# Editing an antibody Fv against HmoA

The target is the heme-degrading monooxygenase HmoA from Actinomycetes, possibly a single domain of it.

Target sequence: MTVFVTVAAKVKPGSGPGFEEAFAKVSATVKGTPGHVSDRLLRDGSDADRFVLLGTWESEEKFRAWEDAPVHREMTVPFREFWAGPVERTIYHLAVDGADAPGAGR

Starting Fv, numbered sequentially along each chain: VH: QVQLVQSGAEVKKPGASVKVSCRASGYIGDYDGLSWVRQAPGQGLEWMGWIDDQYLAADYSQKLQGRVTMTTDTSTNTVYMELRTLQSDDTAVYYCARIRRGYTPGGPTKHLDVWGQGTTVTVSS VL: DVVMTQSPLSLPVTLGQPASISCRSSQSLRSSDGNNNLNWFQQGPGQSPRRLIYKSSNRDSGVPDRFSGSGSGTDFTLKISRVEAEDVGVYYCMQSSRSLSTFGGGTKVEIK

In silico complex, binder last:
């Protein structure tokens, strides 16, 4: 079952553009990983140094297999210099897709 | 296999701080961070806290909350544990031990399977 | 806080005989996936601790099969089927549920 993974982080002051470039490089290396569907980088509308990395995976099992693998550490090294503090990673399971809600389009 | 090497012994006076390092080397692909565990002379093991090297999240034991800080230098794969406002009952051997995130939701499924050699900290006037 | 209680505190044993160490937690260690987040450690004199058992019953690599763990919920047991001289030391249980870990008080195993 598809999962959505968020990584919520504040980066060092003024380093937002550099972090965006780092994300593009990391995203390129993650493509093709078993179970990876897509990823996006979201910038906070009120704070240019706050971001959410949003990943979509085929299943929690596939994501955790990647997150727990040695290759994850290697792939995500470019992010490490940017963190201004603790990073919050959360795994979400799709509860309701609004397009599929009962009565939608009726 | 990852190896953990800690900094050398320290002697401190009451009221001072100590900062102990633990460097991960060897195969670091399955290294997700460290826990710190201390042992006073003749006493049992006391868990102090942990820090995630990938997300920099840290949690500390309630007893030590406010006195302990764990930080990491990801460029050298080194974790630092700083204990402030030292008292004589902080005299102990301080161990780092590897954590590894597991498959189970809600946190690591594997704790403390690889240990450092220990760092003796003596607090005396 | 989860309190871990070990018994006995001291366990004199005869070589070649079985030994049993009890660990009790103040709260259930059973997680939603059915595992019990309970670990066992061995510490020889002057040595760093070594993990023996994780998730209540799984032996770590290199741990002799004379060591076994069992139990669930709040009551756990470490057994040594035939004690050898190298088994001398202090044994600790540890819970790792949630974000915190707690050690038991230890059980000192000695050859009598």
């Amino acid at each position: 079952m598809t999962v959505f993974v968020t990584v919520a982080a504040k980066v060092k002051p003024g380093s937002g553009p550099g972090f965006e470039e780092a994300f593009a490089k990391v995203s390129a290396t993650v493509k093709g990983t078993p179970g990876h569907v897509s990823d996006r980088l979201l910038r906070d509308g009120s704070d240019a140094d706050r971001f959410v990395l949003l990943g979509t995976w085929e299943s929690e099992e596939k994501f955790r297999a990647w997150e727990d693998a040695p290759v994850h550490r290697e792939m995500t090294v470019p992010f490490r210099e940017f963190w201004a503090g603790p990073v919050e990673r959360t795994i979400y399971h799709l509860a309701v897709d609004g397009a599929d809600a009962p009565g939608a389009g009726r | 296999q990852v190896q953990l090497v800690q900094s050398g012994a320290e002697v401190k006076k009451p009221g001072a701080s100590v900062k102990v390092s633990c460097r991960a080397s060897g195969y670091i692909g399955d290294y997700d961070g460290l826990s710190w565990v201390r042992q006073a002379p003749g006493q049992g093991l006391e868990w102090m806290g942990w820090i995630d090297d990938q997300y920099l999240a840290a949690d500390y034991s309630q007893k030590l909350q406010g006195r302990v800080t764990m930080t990491t230098d990801t460029s050298t794969n080194t974790v630092y544990m700083e204990l402030r406002t030292l008292q004589s009952d902080d005299t102990a051997v301080y161990y780092c031990a590897r954590i590894r995130r597991g498959y189970t939701p809600g946190g690591p499924t594997k704790h403390l399977d690889v240990w450092g050699q220990g760092t003796t900290v003596t607090v005396s006037s | 806080d989860v309190v871990m209680t070990q018994s006995p505190l001291s366990l004199p044993v005869t070589l070649g005989q079985p030994a049993s160490i009890s660990c009790r937690s103040s709260q259930s260690l059973r997680s939603s996936d059915g595992n019990n987040n309970l670990n066992w450690f061995q510490q020889g004199p002057g040595q760093s601790p070594r993990r023996l058992i994780y998730k209540s019953s799984n032996r770590d690599s290199g741990v002799p099969d004379r060591f076994s763990g069992s139990g669930s919920g709040t009551d756990f047991t470490l057994k040594i089927s035939r004690v050898e001289a190298e088994d001398v030391g202090v044994y600790y249980c540890m819970q790792s549920s949630r974000s915190l870990s707690t050690f038991g008080g230890g059980t000192k195993v000695e050859i009598k």

All structures and binding outcomes here are computed predictions, and none has been measured.

## Candidate 1: VH p.Tyr55Met

With VH p.Tyr55Met, the modelled complex seems more loosely bound than that of the parent sequence, here the starting Fv. VH Tyr55, in CDR-H2, hydrogen bonds to target Glu67, packs against target Val87 and Arg89, and pairs its backbone with that of Val87. The methionine variant has no reliable pose. Methionine is hydrophobic but has neither a flat ring nor a hydroxyl, so it probably cannot combine that packing with the bond to Glu67. The edit is dropped.

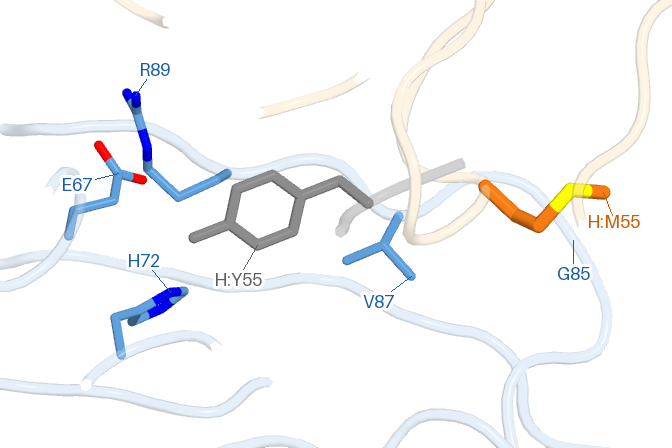
VH p.Tyr55Met laid onto the parent's pose near target Glu67, His72, Val87 and Arg89, with the old side chain gray, the new one orange and target residues blue. These views use one predicted model apiece and draw its polar contacts as dashes; the text goes by what most predictions agree on, which may be fewer bonds.

## Candidate 2: VH p.Arg101Gln

The VH p.Arg101Gln variant, modelled with the target, is seemingly a weaker binder than the parent sequence. VH Arg101, in CDR-H3, only grazes target Asp68, yet with glutamine the model cannot place the Fv with confidence. So light a contact hardly explains the loss, though a positive charge may be useful near the acidic target residues Glu67 and Asp68. Arginine stays.

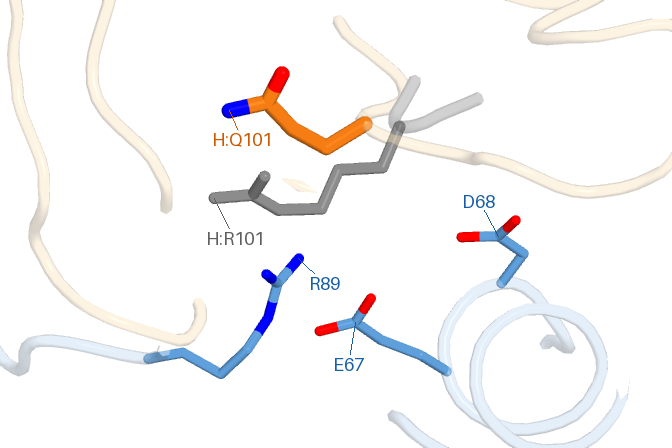
VH p.Arg101Gln with target Glu67, Asp68 and Arg89.

## Candidate 3: VH p.Gly29Leu + p.Tyr103Leu

Introducing VH p.Gly29Leu + p.Tyr103Leu is predicted to lower binding. In the parent sequence, VH Gly29 of CDR-H1 brushes target Pro70, and VH Tyr103 of CDR-H3 rests against target Arg64. The variant's placement is uncertain. Leucine at 29 may crowd the target helix or restrict a loop that needs glycine's flexibility, while leucine at 103 gives up an aromatic face suited to arginine. Either could be responsible, and neither is kept.

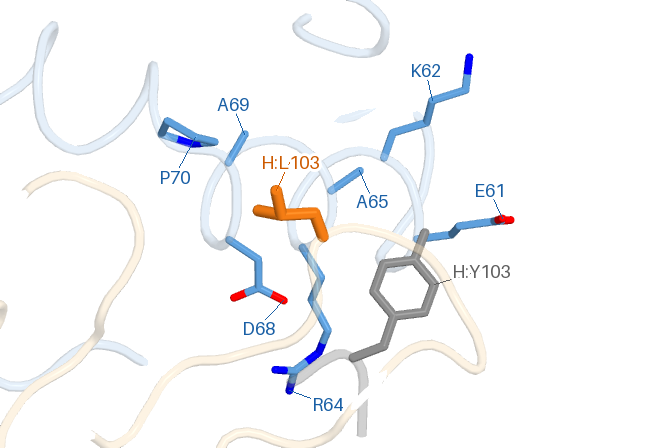
VH p.Tyr103Leu laid onto the parent's pose, with target Glu61, Arg64, Asp68 and Pro70 among the residues drawn.

## Candidate 4: VH p.Gly29Tyr + p.Tyr55Arg

In the prediction, the VH p.Gly29Tyr + p.Tyr55Arg variant seems to bind less strongly than the parent sequence. No dependable pose emerges. Arginine at VH 55 could in principle pair with target Glu67, but it would also bring a positive charge toward target Arg89, where tyrosine offers a neutral ring. VH 29 again gains bulk beside target Pro70. The two effects cannot be separated, and both edits are discarded.

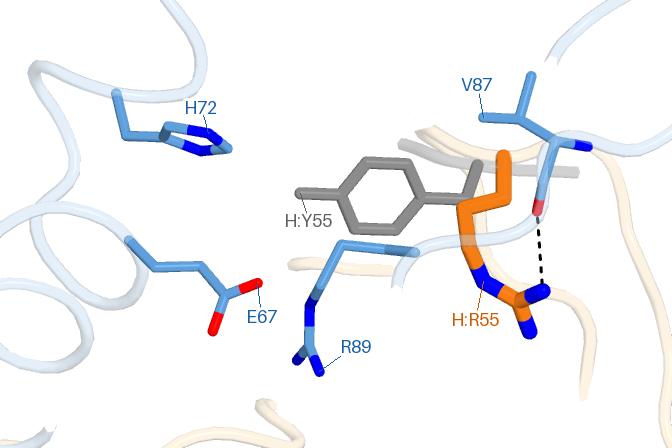
VH p.Tyr55Arg with target Glu67, His72, Val87 and Arg89.

## Candidate 5: VH p.Thr104Asp

The Fv with VH p.Thr104Asp is predicted to roughly match the parent sequence. Neither threonine nor aspartate at this CDR-H3 position keeps a consistent contact with the target, so the added negative charge likely has no partner to attract or repel. The parent sequence is unchanged.

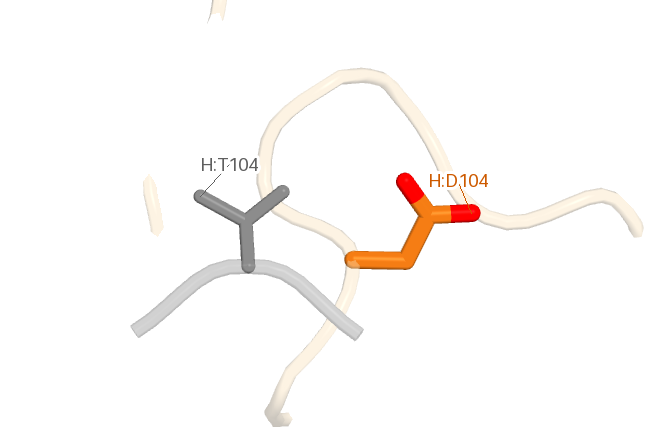
VH p.Thr104Asp, with no target residue near enough to draw.

## Candidate 6: VH p.Tyr55Asp + p.Tyr103Ala

Taken together, VH p.Tyr55Asp + p.Tyr103Ala appear to disfavor predicted binding. The edits remove the ring lying against target Val87 and Arg89 and the ring lying against target Arg64, and the model no longer settles on a pose. Aspartate is short and carries the same charge as target Glu67, while alanine offers little surface for packing. Both are plausible costs, of unknown share. The tyrosines stay.

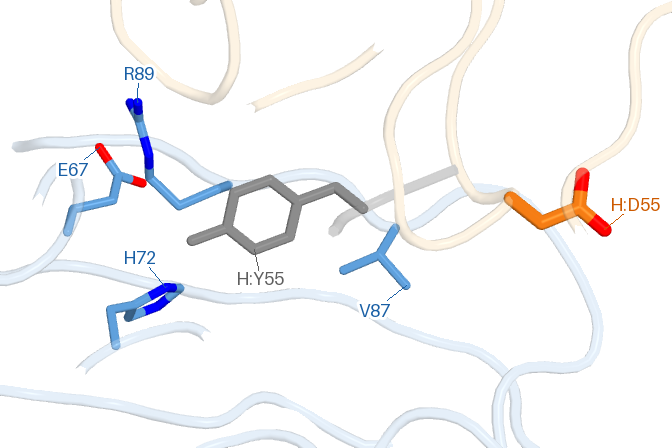
VH p.Tyr55Asp laid onto the parent's pose, with target Glu67, His72, Val87 and Arg89.

## Candidate 7: VH p.Asp30Val + p.Tyr31Leu

With VH p.Asp30Val + p.Tyr31Leu, the predicted complex seems more loosely bound. In the parent's CDR-H1, Asp30 has no lasting target contact, while Tyr31 packs against target Arg73 and shares a hydrogen bond with it that involves backbone. The variant cannot be positioned reliably. Losing the ring may matter, but so may losing an acid near that arginine. Neither edit is carried forward.

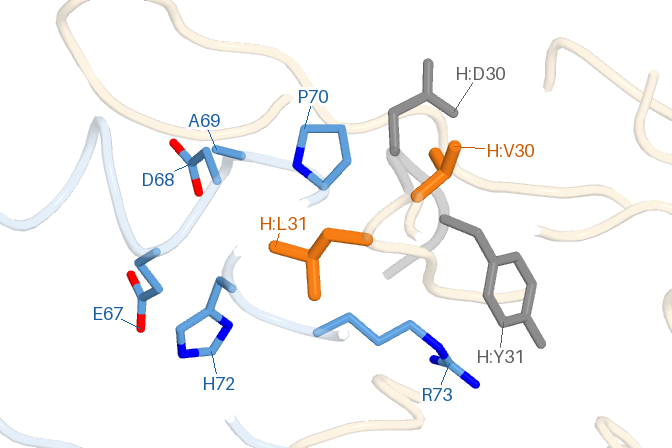
VH p.Asp30Val + p.Tyr31Leu with target Asp68, Pro70, His72 and Arg73 among the residues drawn.

## Candidate 8: VH p.Asp32Pro + p.Gln54Tyr

The VH p.Asp32Pro + p.Gln54Tyr variant, modelled with the target, is seemingly a stronger binder than the parent sequence. VH Gln54, in CDR-H2, hydrogen bonds to target His72 and leans on target Arg80. Tyrosine there nestles among target His72, Arg73, Arg80 and Trp83 and hydrogen bonds to Thr76. A broad ring with a polar tip plausibly suits this patch of aromatic and arginine side chains. VH 32, in CDR-H1, makes no regular target contact before or after, though proline may stiffen the loop, so the gain belongs to the pair.

The pose also moves. VH Asp30 comes to rest on target Pro70, while packing is lost between VH Tyr31 and target Arg73, VH Leu56 and target Trp83, and VH framework Thr74 and target Arg80. Both edits enter the parent sequence.

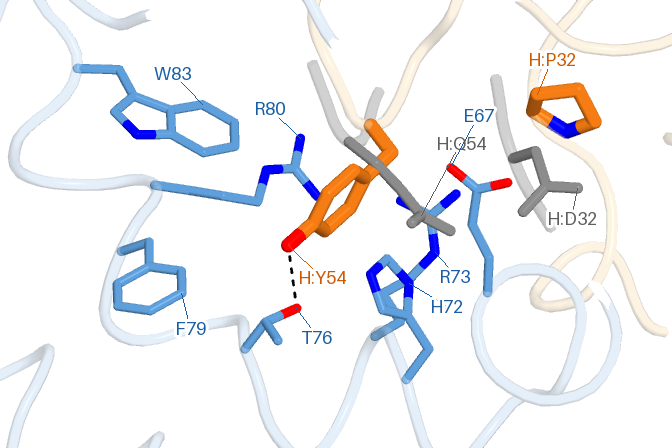
VH p.Asp32Pro + p.Gln54Tyr with target His72, Arg73, Thr76, Arg80 and Trp83 among the residues drawn.

## Candidate 9: VH p.Leu56Met

Introducing VH p.Leu56Met is expected to leave binding about where it is. VH Leu56, in CDR-H2, now lies against target Pro86, and methionine extends along the same loop to Trp83 and Gly85 as well. The wider contact brings no predicted gain, which suggests that either hydrophobic side chain is adequate. Leucine is retained.

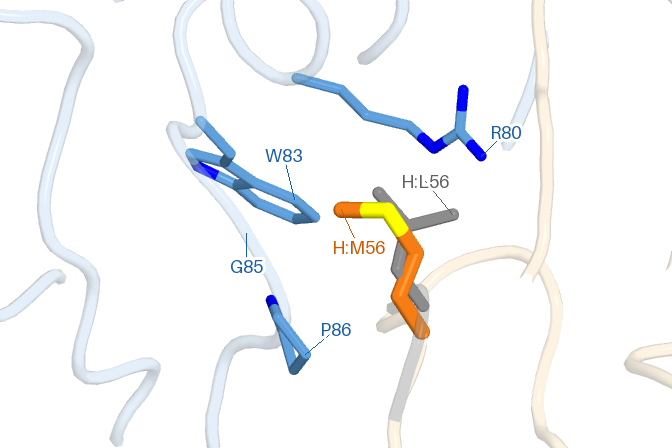
VH p.Leu56Met with target Arg80, Trp83, Gly85 and Pro86.

## Candidate 10: VH p.Tyr54Glu

It seems from the model that the VH p.Tyr54Glu variant binds less strongly than the parent sequence. The edit removes the ring that packs among target His72, Arg73, Arg80 and Trp83, along with the hydroxyl available to Thr76, and leaves no trustworthy pose. Glutamate might look attractive beside the arginines, but this single edit suggests that shape and packing matter more here than opposite charge. Tyrosine stays.

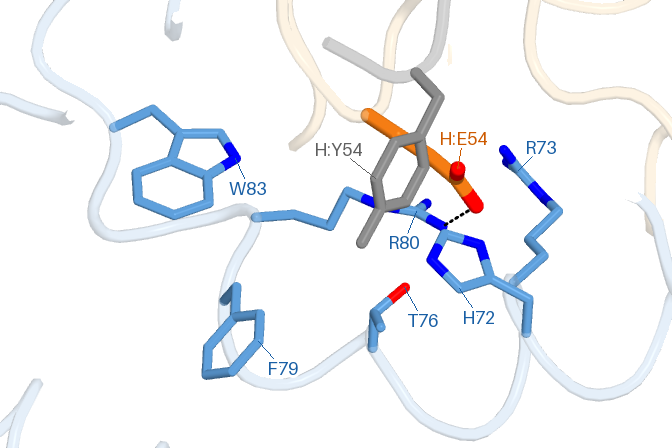
VH p.Tyr54Glu with target His72, Arg73, Thr76, Phe79, Arg80 and Trp83.

## Candidate 11: VH p.Tyr55Ser + p.Gly102Val

The Fv with VH p.Tyr55Ser + p.Gly102Val is predicted to underperform the parent sequence by a wide margin. VH Tyr55 now packs against target Val7 and Trp83 as well as Val87 and Arg89, and VH Gly102 of CDR-H3 has a backbone hydrogen bond with target Arg64. The variant's binding mode is unresolved. Serine keeps a hydroxyl but is probably too short to reach target Glu67 or fill the site, and branched valine may distort the backbone at 102. Both edits are dropped, with their separate costs unknown.

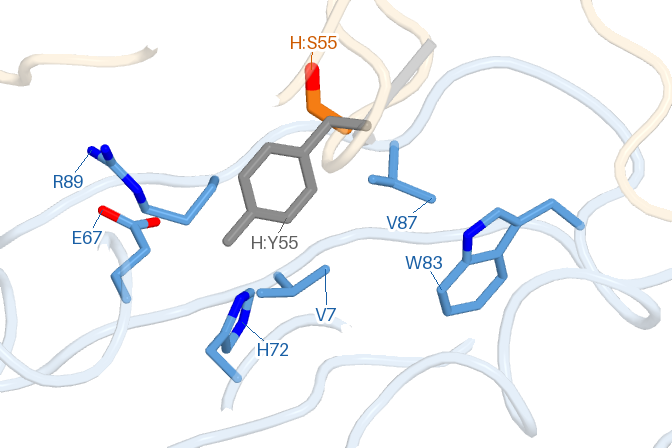
VH p.Tyr55Ser with target Val7, Glu67, His72, Trp83, Val87 and Arg89.

## Candidate 12: VH p.Tyr31Ile + p.Gly33Ile

As a pair, VH p.Tyr31Ile + p.Gly33Ile appear to favor predicted binding. Their own contacts do not explain why: VH 31 only skims target Arg73 as either residue, and VH 33 has no persistent target contact before or after.

The pose shifts, however. VH Asp30 leaves target Pro70 and forms a salt bridge with Arg73, VH Leu56 packs against target Gly85, and VH Gly102 gains a backbone hydrogen bond with target Arg89. The isoleucines may act indirectly by reshaping CDR-H1. The result also shows that a ring at VH 31 is dispensable in this setting. Both edits join the parent sequence.

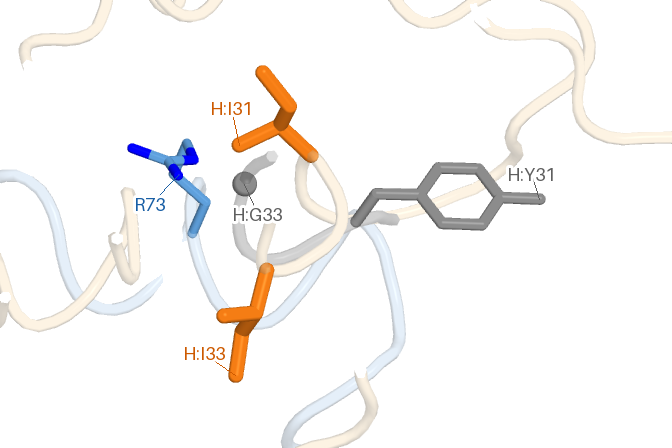
VH p.Tyr31Ile + p.Gly33Ile with target Arg73.

## Candidate 13: VH p.Tyr55Trp + p.Thr104Leu

With VH p.Tyr55Trp + p.Thr104Leu, the computed complex seems far more loosely bound than the parent's. No credible pose is found. Tryptophan is aromatic, but it lacks the hydroxyl for target Glu67 and may be too wide for the space among target Trp83, Val87 and Arg89. VH Thr104 now packs against target Thr90, so the tolerance seen in candidate 5 may no longer hold and leucine could share the blame. Neither edit is kept.

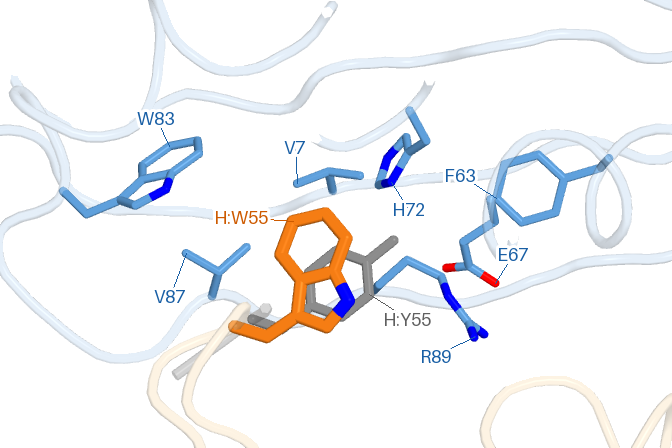
VH p.Tyr55Trp with target Val7, Phe63, Glu67, Trp83, Val87 and Arg89 among the residues drawn.

## Candidate 14: VH p.Pro105Tyr

The VH p.Pro105Tyr variant, modelled with the target, is seemingly a stronger binder than the parent sequence. VH Pro105, in CDR-H3, packs against target Glu88, whereas tyrosine makes only glancing contact with target Val87, Glu88 and Arg89. These contacts do not account for the gain. Removing proline's backbone constraint may let the loop settle better along the target strand. The edit is carried forward.

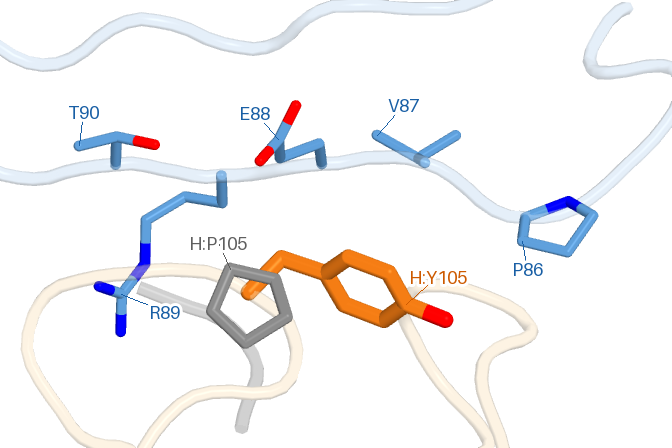
VH p.Pro105Tyr with target Pro86, Val87, Glu88, Arg89 and Thr90.

## The best design and what the target wants

Candidate 14 is the best design overall, carrying VH p.Tyr31Ile + p.Asp32Pro + p.Gly33Ile + p.Gln54Tyr + p.Pro105Tyr with VL unchanged. It is predicted to bind far better than the starting Fv, although the modelled interface is only moderately confident.

Final sequence: VH: QVQLVQSGAEVKKPGASVKVSCRASGYIGDIPILSWVRQAPGQGLEWMGWIDDYYLAADYSQKLQGRVTMTTDTSTNTVYMELRTLQSDDTAVYYCARIRRGYTYGGPTKHLDVWGQGTTVTVSS VL: DVVMTQSPLSLPVTLGQPASISCRSSQSLRSSDGNNNLNWFQQGPGQSPRRLIYKSSNRDSGVPDRFSGSGSGTDFTLKISRVEAEDVGVYYCMQSSRSLSTFGGGTKVEIK

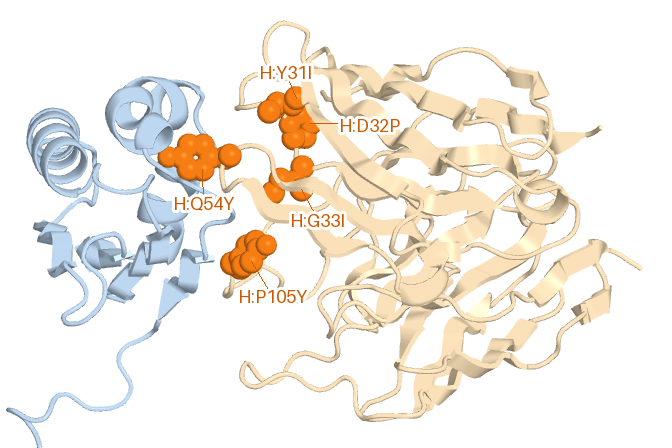
The whole final complex, with the target pale blue, the Fv pale orange and the side chains that differ from the start as orange spheres.

The predictions favor an interface carried by VH and centered on the CDR-H2 tyrosines. VH Tyr54 packs among target His72, Arg73, Arg80 and Trp83 and hydrogen bonds to His72 and Thr76. VH Tyr55 lies against target Trp83, Val87 and Arg89 and hydrogen bonds to Glu67. Each site seems to want a ring with a polar tip. Beside them, leucine or methionine serves at VH 56, and the acidic VH Asp30 and Asp53 form salt bridges with target Arg73.

In CDR-H3, the predictions favor keeping Arg101, Gly102 and Tyr103. VH Arg101 packs against target Glu67 and Arg89, and stays despite the like charge of the latter. VH Gly102 makes backbone hydrogen bonds with target Arg64 and Arg89. VH Tyr103 hydrogen bonds to target Glu60, packs against Glu60, Ile91 and His93, and pairs its backbone with that of Ile91. Tyrosine is preferred to proline at VH 105, and the Ile31, Pro32 and Ile33 stretch of CDR-H1 is worth keeping, possibly for loop shape.

The clearest things to avoid are glutamate at VH 54, glutamine at VH 101 and replacing VH Tyr55. Every candidate that alters Tyr55 has weaker predicted binding, though only methionine is tested alone. The predictions also argue against bulk at VH 29 or 102, valine at VH 30 and smaller residues at VH 103, but that evidence comes only from paired edits.